# Fitting a nanobody to the β-sheet of a bacterial copper chaperone

An arginine projects from one of the target's β-strands, offering a binder both a positive charge to pair with and a long stem to lean against. The target is a copper chaperone from a Betaproteobacteria bacterium, possibly just one domain of it, and the binder is a 115-residue nanobody.

Target sequence: MKTLVVAIEGMHCDGCAGTIQGLLAVEDGIKASTVSFKEGRARVLYDPAVIGESRIVAAIEKAGYKVVSAA

Starting nanobody: QVQLQESGGGLVQAGGSLRLSCAASGSIASAVFLTWYRQAPGKQREWVATMESSGTTRYASSVEGRFTLSRDNAKNTVYLQMNSLKPEDTAVYYCNLELMYDEYWGQGTQVTVSS

A model of the two together, with the target as the first chain:
Amino acid sequence: MKTLVVAIEGMHCDGCAGTIQGLLAVEDGIKASTVSFKEGRARVLYDPAVIGESRIVAAIEKAGYKVVSAA
Amino acid sequence: QVQLQESGGGLVQAGGSLRLSCAASGSIASAVFLTWYRQAPGKQREWVATMESSGTTRYASSVEGRFTLSRDNAKNTVYLQMNSLKPEDTAVYYCNLELMYDEYWGQGTQVTVSS
């Protein structure tokens, strides 16, 4: 298990955070996630044998949000 | 800095129950994730269960329906209720607290399930 912190641009309300969290929750290999509208960040607990960082970033960007960093 | 101390481990017969506690030296209210892991001898550490900041709980398929996460914010303590224990649940159980940028681990508590 690994954790990824993703900085996200384009969140303007708690509804955006909820949308992103919902998209992450359906990805195989993501065990838990928290998205903070106020901090513009998400923390993602994932299984690197099932899903990689690039897929997590792609899921967020596909929803129309810009990932400015991931570590 | 937050210190975590697990307790409640021990020897139990298959089919039995144990309740693990994880006491934090500080507030757990800002926790992003409260997680239990386990590690059996010679095996990789395995994710068991996580409570998200919302209170939503998630479980590994091997323990779902048998284990229950809970917390008591007044006591800054996380609990893992383990029911219907099996020999394959034998492991050292570790409590983990994650904030947005920080992570803390307990030292572990041994759970041994005999057949």
């Amino acid at each position: 298990m690994k954790t990824l912190v993703v900085a996200i641009e384009g969140m303007h309300c708690d509804g955006c955070a909820g949308t992103i969290q919902g998209l992450l929750a359906v990805e195989d290999g993501i065990k838990a996630s928290t998205v903070s509208f106020k901090e513009g960040r998400a923390r993602v607990l994932y299984d690197p044998a099932v899903i990689g960082e690039s897929r997590i970033v792609a899921a967020i960007e596909k929803a129309g949000y810009k990932v400015v960093s991931a570590a | 800095q937050v210190q975590l101390q697990e307790s409640g481990g021990g020897l139990v017969q298959a089919g039995g129950s144990l309740r693990l506690s994880c006491a934090a030296s500080g507030s757990i209210a800002s926790a992003v994730f409260l997680t239990w892991y386990r590690q059996a001898p010679g095996k990789q550490r395995e994710w068991v269960a996580t409570m998200e900041s919302s209170g939503t709980t998630r479980y590994a398929s091997s323990v779902e329906g048998r284990f229950t996460l809970s917390r008591d914010n007044a006591k800054n303590t996380v609990y893992l209720q383990m029911n219907s224990l099996k020999p394959e649940d034998t492991a050292v159980y570790y409590c983990n607290l994650e904030l947005m940028y920080d992570e803390y681990w307990g030292q572990g508590t041994q759970v041994t399930v005999s057949s």

Every structure and binding outcome here is computed, not measured. Numbering runs sequentially along each chain and follows no antibody scheme.

That arginine is the target's Arg43. At the start, the nanobody meets it with Val32 and Phe33 from its first binding loop, CDR1, and Glu98, Leu99 and Met100 from CDR3. CDR2 lies against target Ala32 and Ser33. Each variant is built on, and compared with, the best design so far, called the template.

## 1. Met100Tyr

With Met100Tyr in CDR3, the modelled interaction gets stronger. The methionine lies against target Arg41 and Arg43, whereas the tyrosine rests on Arg43 and Glu39 and hydrogen-bonds to the latter. A ring with a polar tip plausibly suits this charged patch, even though binder Glu98 loses its salt bridge to Arg43. This variant becomes the template.

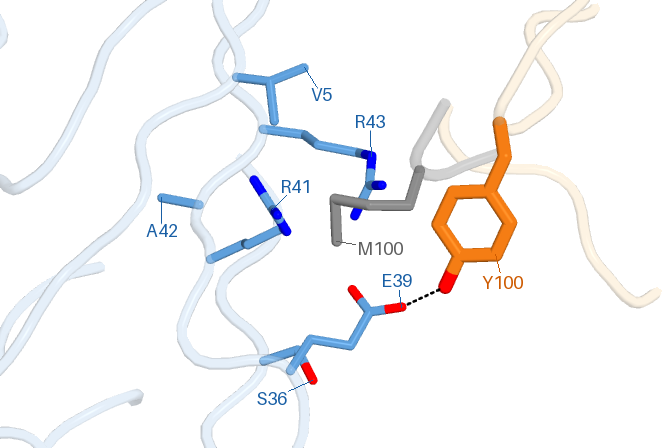
Met100Tyr near target Glu39, Arg41 and Arg43, with the old side chain gray, the new one orange and target residues blue. In every panel, a dashed line is a polar contact in that particular model; some don't hold up in repeat predictions, and the text doesn't count them.

## 2. Phe33Tyr, Thr35Ile and Ser53Trp

Combining Phe33Tyr and Thr35Ile in CDR1 with Ser53Trp in CDR2 is predicted to impair binding severely. In the template, Phe33 covers target Ala32, Ser33 and Arg43 through Leu45, Thr35 grazes Leu45, and Ser53 hydrogen-bonds to Thr34. The variant cannot be placed reliably on the target. Added bulk may crowd the interface, but no single replacement can be blamed.

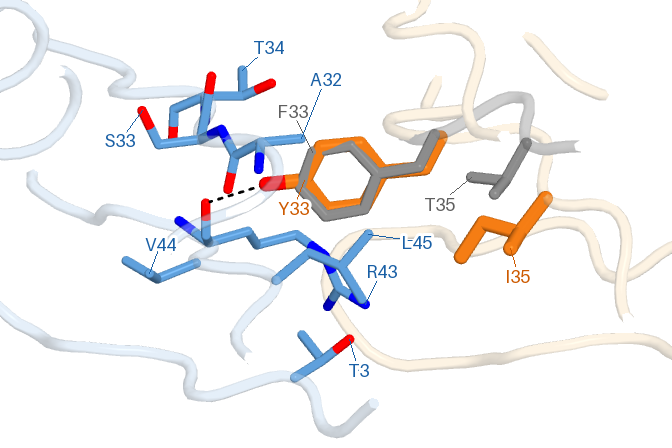
Phe33Tyr and Thr35Ile beside target Ala32, Ser33, Arg43 and Leu45.

## 3. Glu98Asp

Shortening a CDR3 acid through Glu98Asp gives a variant that is inferior by the score. Glu98 hydrogen-bonds to target Thr3, and aspartate trades that for a salt bridge with Arg43. Elsewhere, binder Arg58 leaves target Ala32, while binder Val32 and Tyr100 gain some packing. The new ion pair apparently does not repay the losses in this setting.

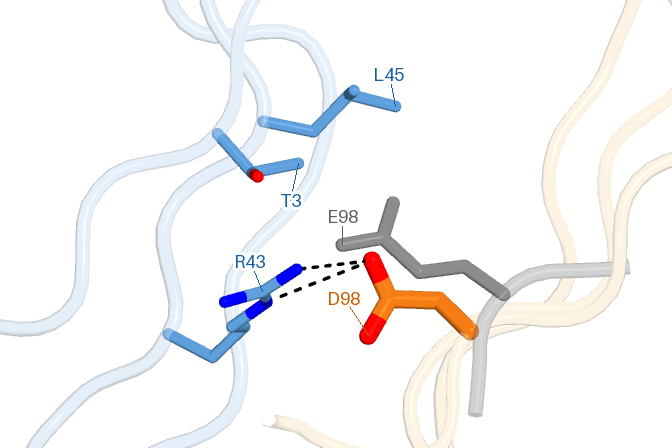
Glu98Asp with target Thr3, Arg43 and Leu45.

## 4. Phe33Asn, Thr50Leu and Tyr100Lys

A variant carrying Phe33Asn, Thr50Leu and Tyr100Lys is far less likely to bind, by the model. No dependable pose emerges, so any explanation rests on the old contacts. Asparagine removes a broad nonpolar surface, leucine enlarges a CDR2 residue already touching target Ala32 and Leu45, and lysine brings positive charge toward the target's arginines. Any of these could contribute.

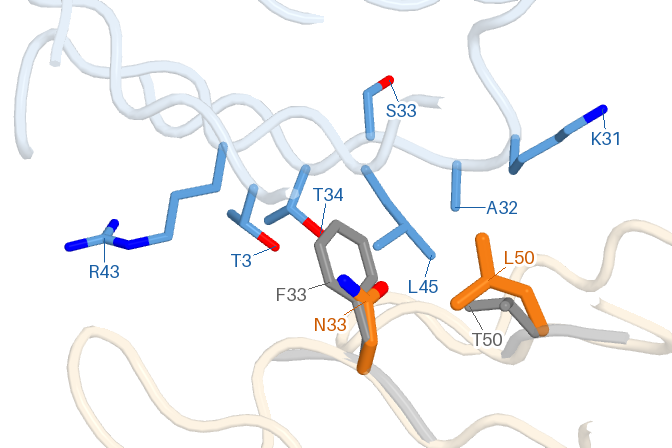
Phe33Asn and Thr50Leu, laid onto the template's pose, near target Ala32, Arg43 and Leu45.

## 5. Tyr100Glu

Tyr100Glu leaves predicted binding essentially unchanged. The glutamate gives up the tyrosine's hydrogen bond to target Glu39 and forms salt bridges with Arg41 and Arg43. It also sits close to the negative charge of Glu39, so gains and penalties may roughly cancel. The template keeps Tyr100.

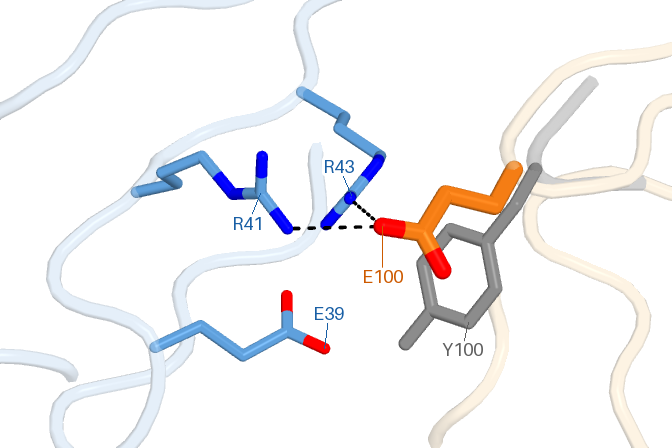
Tyr100Glu among target Glu39, Arg41 and Arg43.

## 6. Glu52Thr, Arg58His and Leu99Gly

The modelled interaction gets weaker with Glu52Thr and Arg58His in CDR2 plus Leu99Gly in CDR3. In the template, Glu52 hydrogen-bonds to target Gln21 and the backbone of Ser33, Arg58 leans on Ala32, and Leu99 has no lasting contact. The variant's placement is uncertain. Lost CDR2 contacts are a reasonable suspect, although the replacements cannot be separated here.

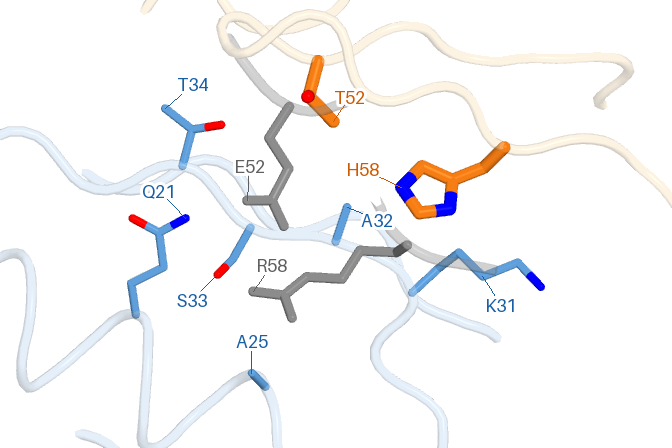
Glu52Thr and Arg58His near target Gln21, Ala32 and Ser33.

## 7. Phe33Val and Tyr100Trp

With Phe33Val and Tyr100Trp, the nanobody is predicted to bind much more weakly. Both original rings touch target Arg43, and the model finds no convincing arrangement after the swap. Valine may leave a gap over the sheet, or tryptophan may fit poorly beside target Glu39.

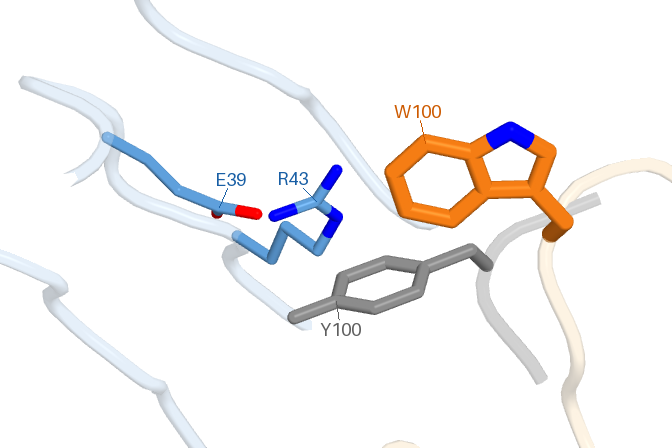
Tyr100Trp, overlaid on the template's pose, with target Glu39 and Arg43.

## 8. Phe33Leu

Phe33Leu alone is far inferior by the score. Leucine is still hydrophobic, but it lacks the flat ring that spans from target Ala32 to Leu45, and the complex is no longer modelled with confidence. This template seems to depend on that coverage, so Phe33 stays.

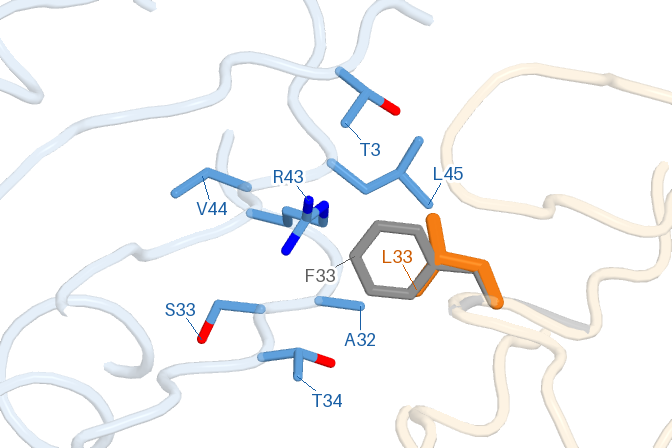
Phe33Leu, laid onto the template's pose, facing target Ala32, Ser33, Arg43, Val44 and Leu45.

## 9. Phe33Leu, Glu98Asp and Tyr100Phe

Together, Phe33Leu, Glu98Asp and Tyr100Phe are predicted to improve binding. Leu33 keeps contact with target Ala32, Ser33 and Arg43 but lets go of Val44 and Leu45. Asp98 exchanges target Thr3 for a salt bridge to Arg43. Phe100 has no hydroxyl to offer target Glu39, but it spreads across Ser36, Glu39, Arg41, Ala42 and Arg43, and its backbone hydrogen-bonds to Arg43. Target Thr34 now bonds to the backbone of binder Val32 in place of Ser53.

Phe33Leu and Glu98Asp each hurt on their own, so the effects probably depend on one another, perhaps through a slightly different seating of the loops. Tyr100Phe is not tested alone and cannot take sole credit. All three replacements enter the template.

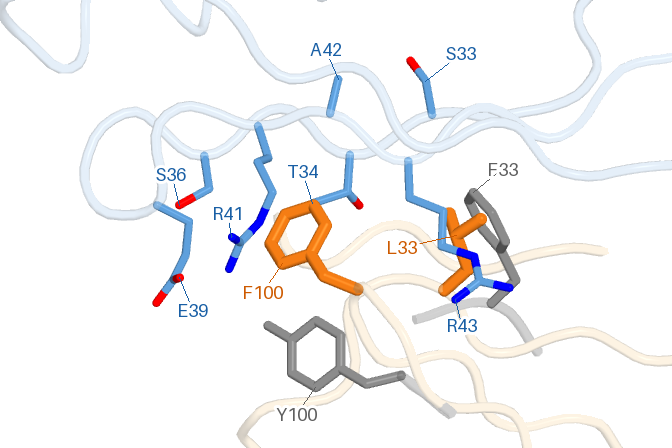
Phe33Leu and Tyr100Phe with target Ser33, Ser36, Glu39, Arg41 and Arg43.

## 10. Leu33Met, Asp98Asn and Phe100Ile

Introducing Leu33Met, Asp98Asn and Phe100Ile makes the modelled interaction much weaker. All three template residues touch target Arg43, and the variant has no trustworthy pose. Asparagine removes the charge needed for the salt bridge, while the other replacements reshape the nearby packing, so the fit around the arginine may suffer from several sides.

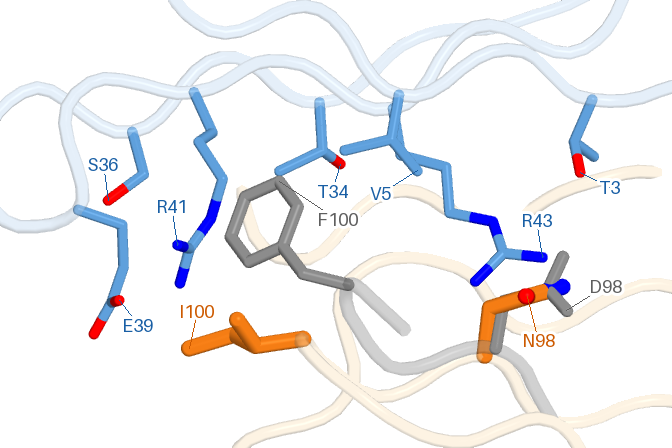
Phe100Ile and Asp98Asn, superposed on the template's pose, near target Glu39, Arg41 and Arg43.

## 11. Phe100Asn

By the model, Phe100Asn makes the nanobody far less likely to bind. The phenyl ring covers the patch around target Ser36, Arg41 and Ala42, and with asparagine the binding geometry becomes uncertain. A short, neutral amide probably supplies neither the surface of a ring nor the salt bridges that glutamate makes in variant 5.

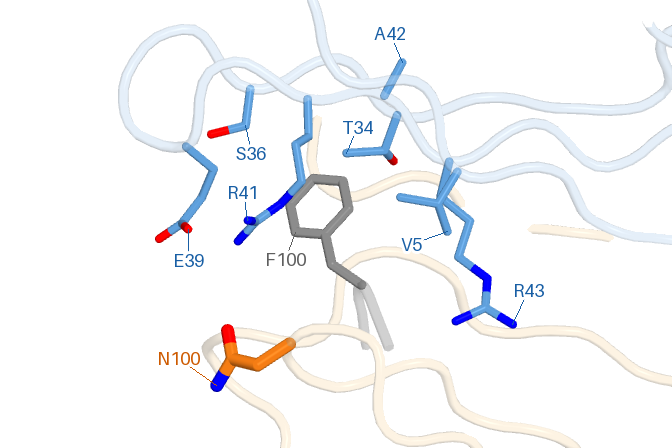
Phe100Asn, laid onto the template's pose, beside target Ser36, Arg41, Ala42 and Arg43.

## 12. Leu34Met and Leu99Gly

With Leu34Met in CDR1 and Leu99Gly in CDR3, the nanobody is predicted to bind much more tightly. Contacts at the replaced positions do not explain this. Residue 34 has no persistent target contact in either form, and residue 99 keeps its backbone hydrogen bond to target Arg43.

The gains appear further along CDR3, where Tyr101 hydrogen-bonds to target Glu39 and Glu103 forms a salt bridge with Arg43. Glycine may allow a loop shape that leucine resists, and methionine may adjust the nanobody's internal packing. Their contributions are not separated, and both are carried forward.

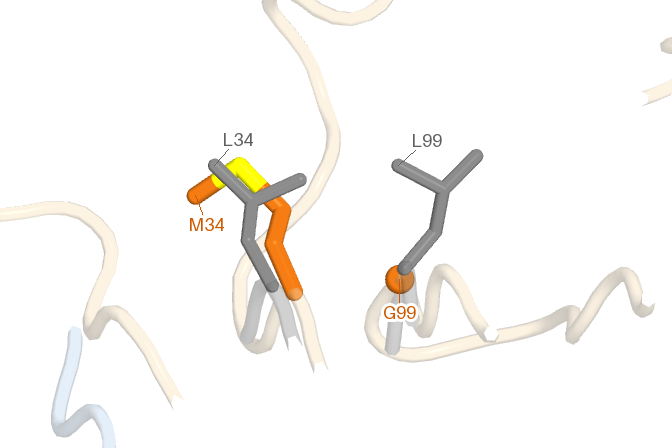
Leu99Gly and Leu34Met, with no target residue near enough to be drawn.

## 13. Glu52Thr

On its own, Glu52Thr is predicted to impair binding greatly. Glu52 lies against target Ser33 and hydrogen-bonds to its backbone, while threonine only brushes Ala32 through Thr34. The losses spread, as binder Tyr37, Ser53 and Arg58 give up contacts with target Met1, Thr34 and Ala32, respectively. The glutamate's reach seems to hold this side of the interface in place.

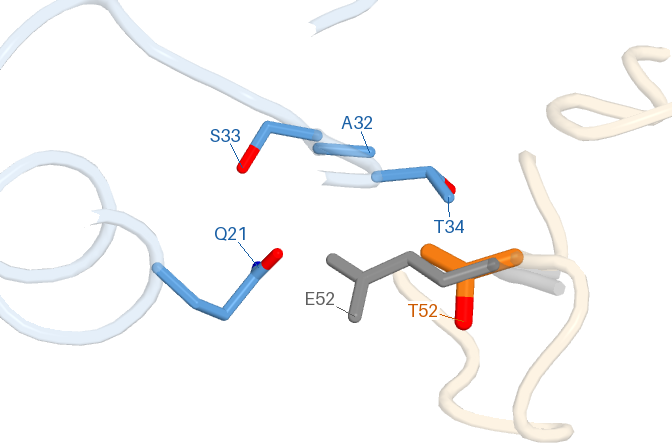
Glu52Thr with target Gln21, Ala32, Ser33 and Thr34.

## 14. Val32Glu, Phe100Ser and Tyr101Phe

The combination of Val32Glu, Phe100Ser and Tyr101Phe is far inferior by the score. In the template, Val32 nestles against target Thr34 and Arg43, and Tyr101 hydrogen-bonds to Glu39 and Arg41. The variant puts a charge at the valine's site and removes both the tyrosine's hydroxyl and the ring at position 100. Each could be costly, but without a reliable pose the cause remains open.

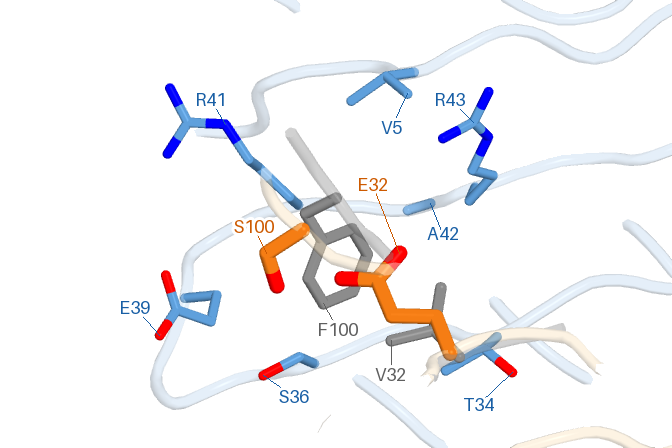
Phe100Ser and Val32Glu, overlaid on the template's pose, near target Thr34, Ser36, Arg41 and Arg43.

## 15. Glu52Thr and Arg58Glu

Pairing Glu52Thr with Arg58Glu weakens the modelled interaction. Thr52 again misses the backbone of target Ser33, and Glu58 only skims target Lys31 and Ala32, replacing the arginine's firmer contact with Ala32. Binder Tyr37 also leaves target Met1. The drop is smaller than for Glu52Thr alone, so Arg58Glu may partly compensate. Attraction to Lys31 is conceivable, although no salt bridge appears.

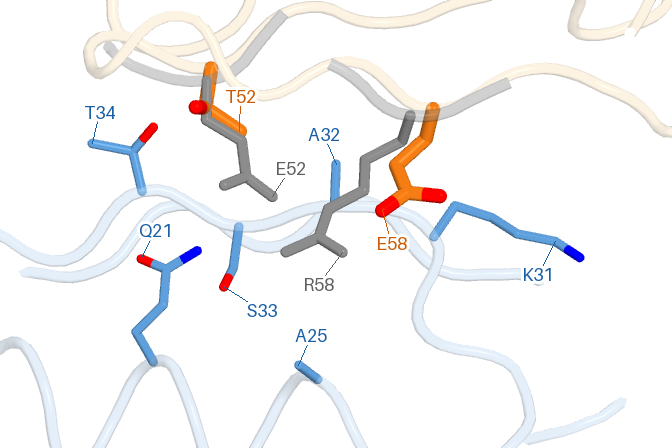
Glu52Thr and Arg58Glu beside target Lys31, Ala32 and Ser33.

## 16. Met34Leu and Phe100Met

Restoring two starting residues through Met34Leu and Phe100Met makes binding much less likely, by the model. The nanobody no longer settles into a clear position. Of the two template residues, only Phe100 steadily touches the target, so exchanging its rigid ring for a flexible chain is the more direct explanation. An indirect cost at position 34 is also possible.

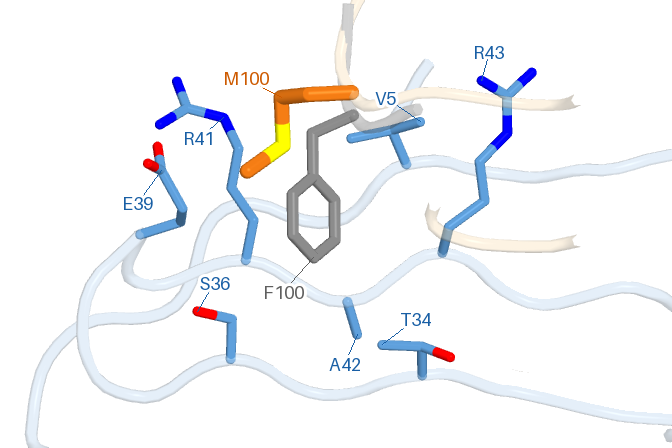
Phe100Met, laid onto the template's pose, with target Ser36, Glu39, Arg41 and Arg43.

## 17. Glu52Ile, Asp98Asn and Tyr101Ser

The variant with Glu52Ile, Asp98Asn and Tyr101Ser is predicted to bind far more weakly. Ile52 still touches target Ser33 but loses the hydrogen bond to its backbone. Asn98 holds target Arg43 with a hydrogen bond in place of a salt bridge, and Ser101 hardly reaches Arg41. Binder Glu103 also loses its salt bridge to Arg43. New contact between binder Leu33 and target Leu45 apparently cannot offset these polar losses.

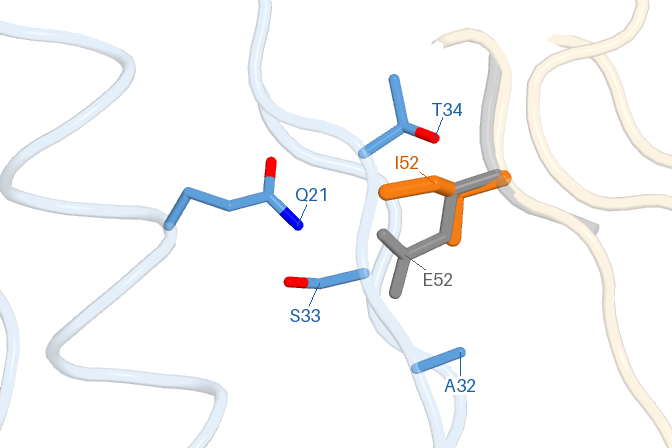
Glu52Ile near target Gln21, Ala32, Ser33 and Thr34.

## The best design and what the target wants

Variant 12 is the best overall, with a confidently modelled interface and much tighter predicted binding than the starting nanobody. It carries Phe33Leu, Leu34Met, Glu98Asp, Leu99Gly and Met100Phe.

Final sequence: QVQLQESGGGLVQAGGSLRLSCAASGSIASAVLMTWYRQAPGKQREWVATMESSGTTRYASSVEGRFTLSRDNAKNTVYLQMNSLKPEDTAVYYCNLDGFYDEYWGQGTQVTVSS

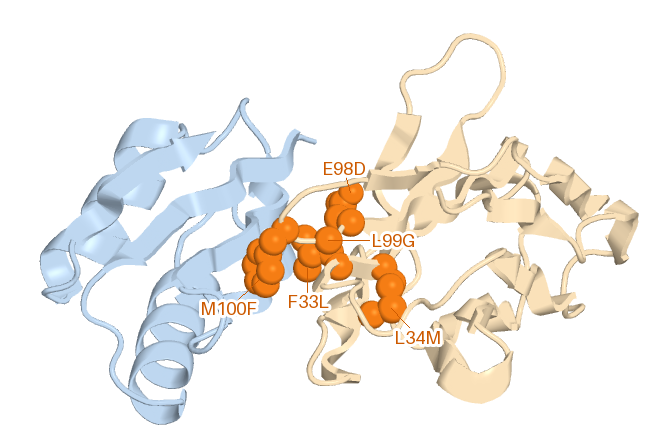
The whole final complex, with the target pale blue, the nanobody pale orange and side chains that differ from the start as orange spheres.

The predictions favor a binder that surrounds target Arg43. Binder Asp98 and Glu103 pair with its charge, the backbones of Gly99 and Asp102 hydrogen-bond to it, and Val32, Leu33 and Phe100 supply nonpolar packing. At position 100, the final arrangement favors a phenyl ring, with a tyrosine at 101 to reach target Glu39 and Arg41. Met34 and Gly99 are favored as a pair, probably for their effect on loop shape.

Across the interface, the model prefers glutamate at binder position 52, long enough to reach the backbone of target Ser33. Binder Thr50 and Arg58 cover target Ala32, and framework Tyr37 and Trp47 meet target Met1.

The clearest things to avoid are threonine at 52 and asparagine at 100. Neutralizing Asp98 or removing the Tyr101 hydroxyl also looks unfavorable, though that evidence comes only from combined replacements. Position 33 appears to need a hydrophobic side chain matched to CDR3: leucine is strongly disfavored alongside Glu98 and Tyr100 but accepted with Asp98 and Phe100, so these positions are best evaluated together.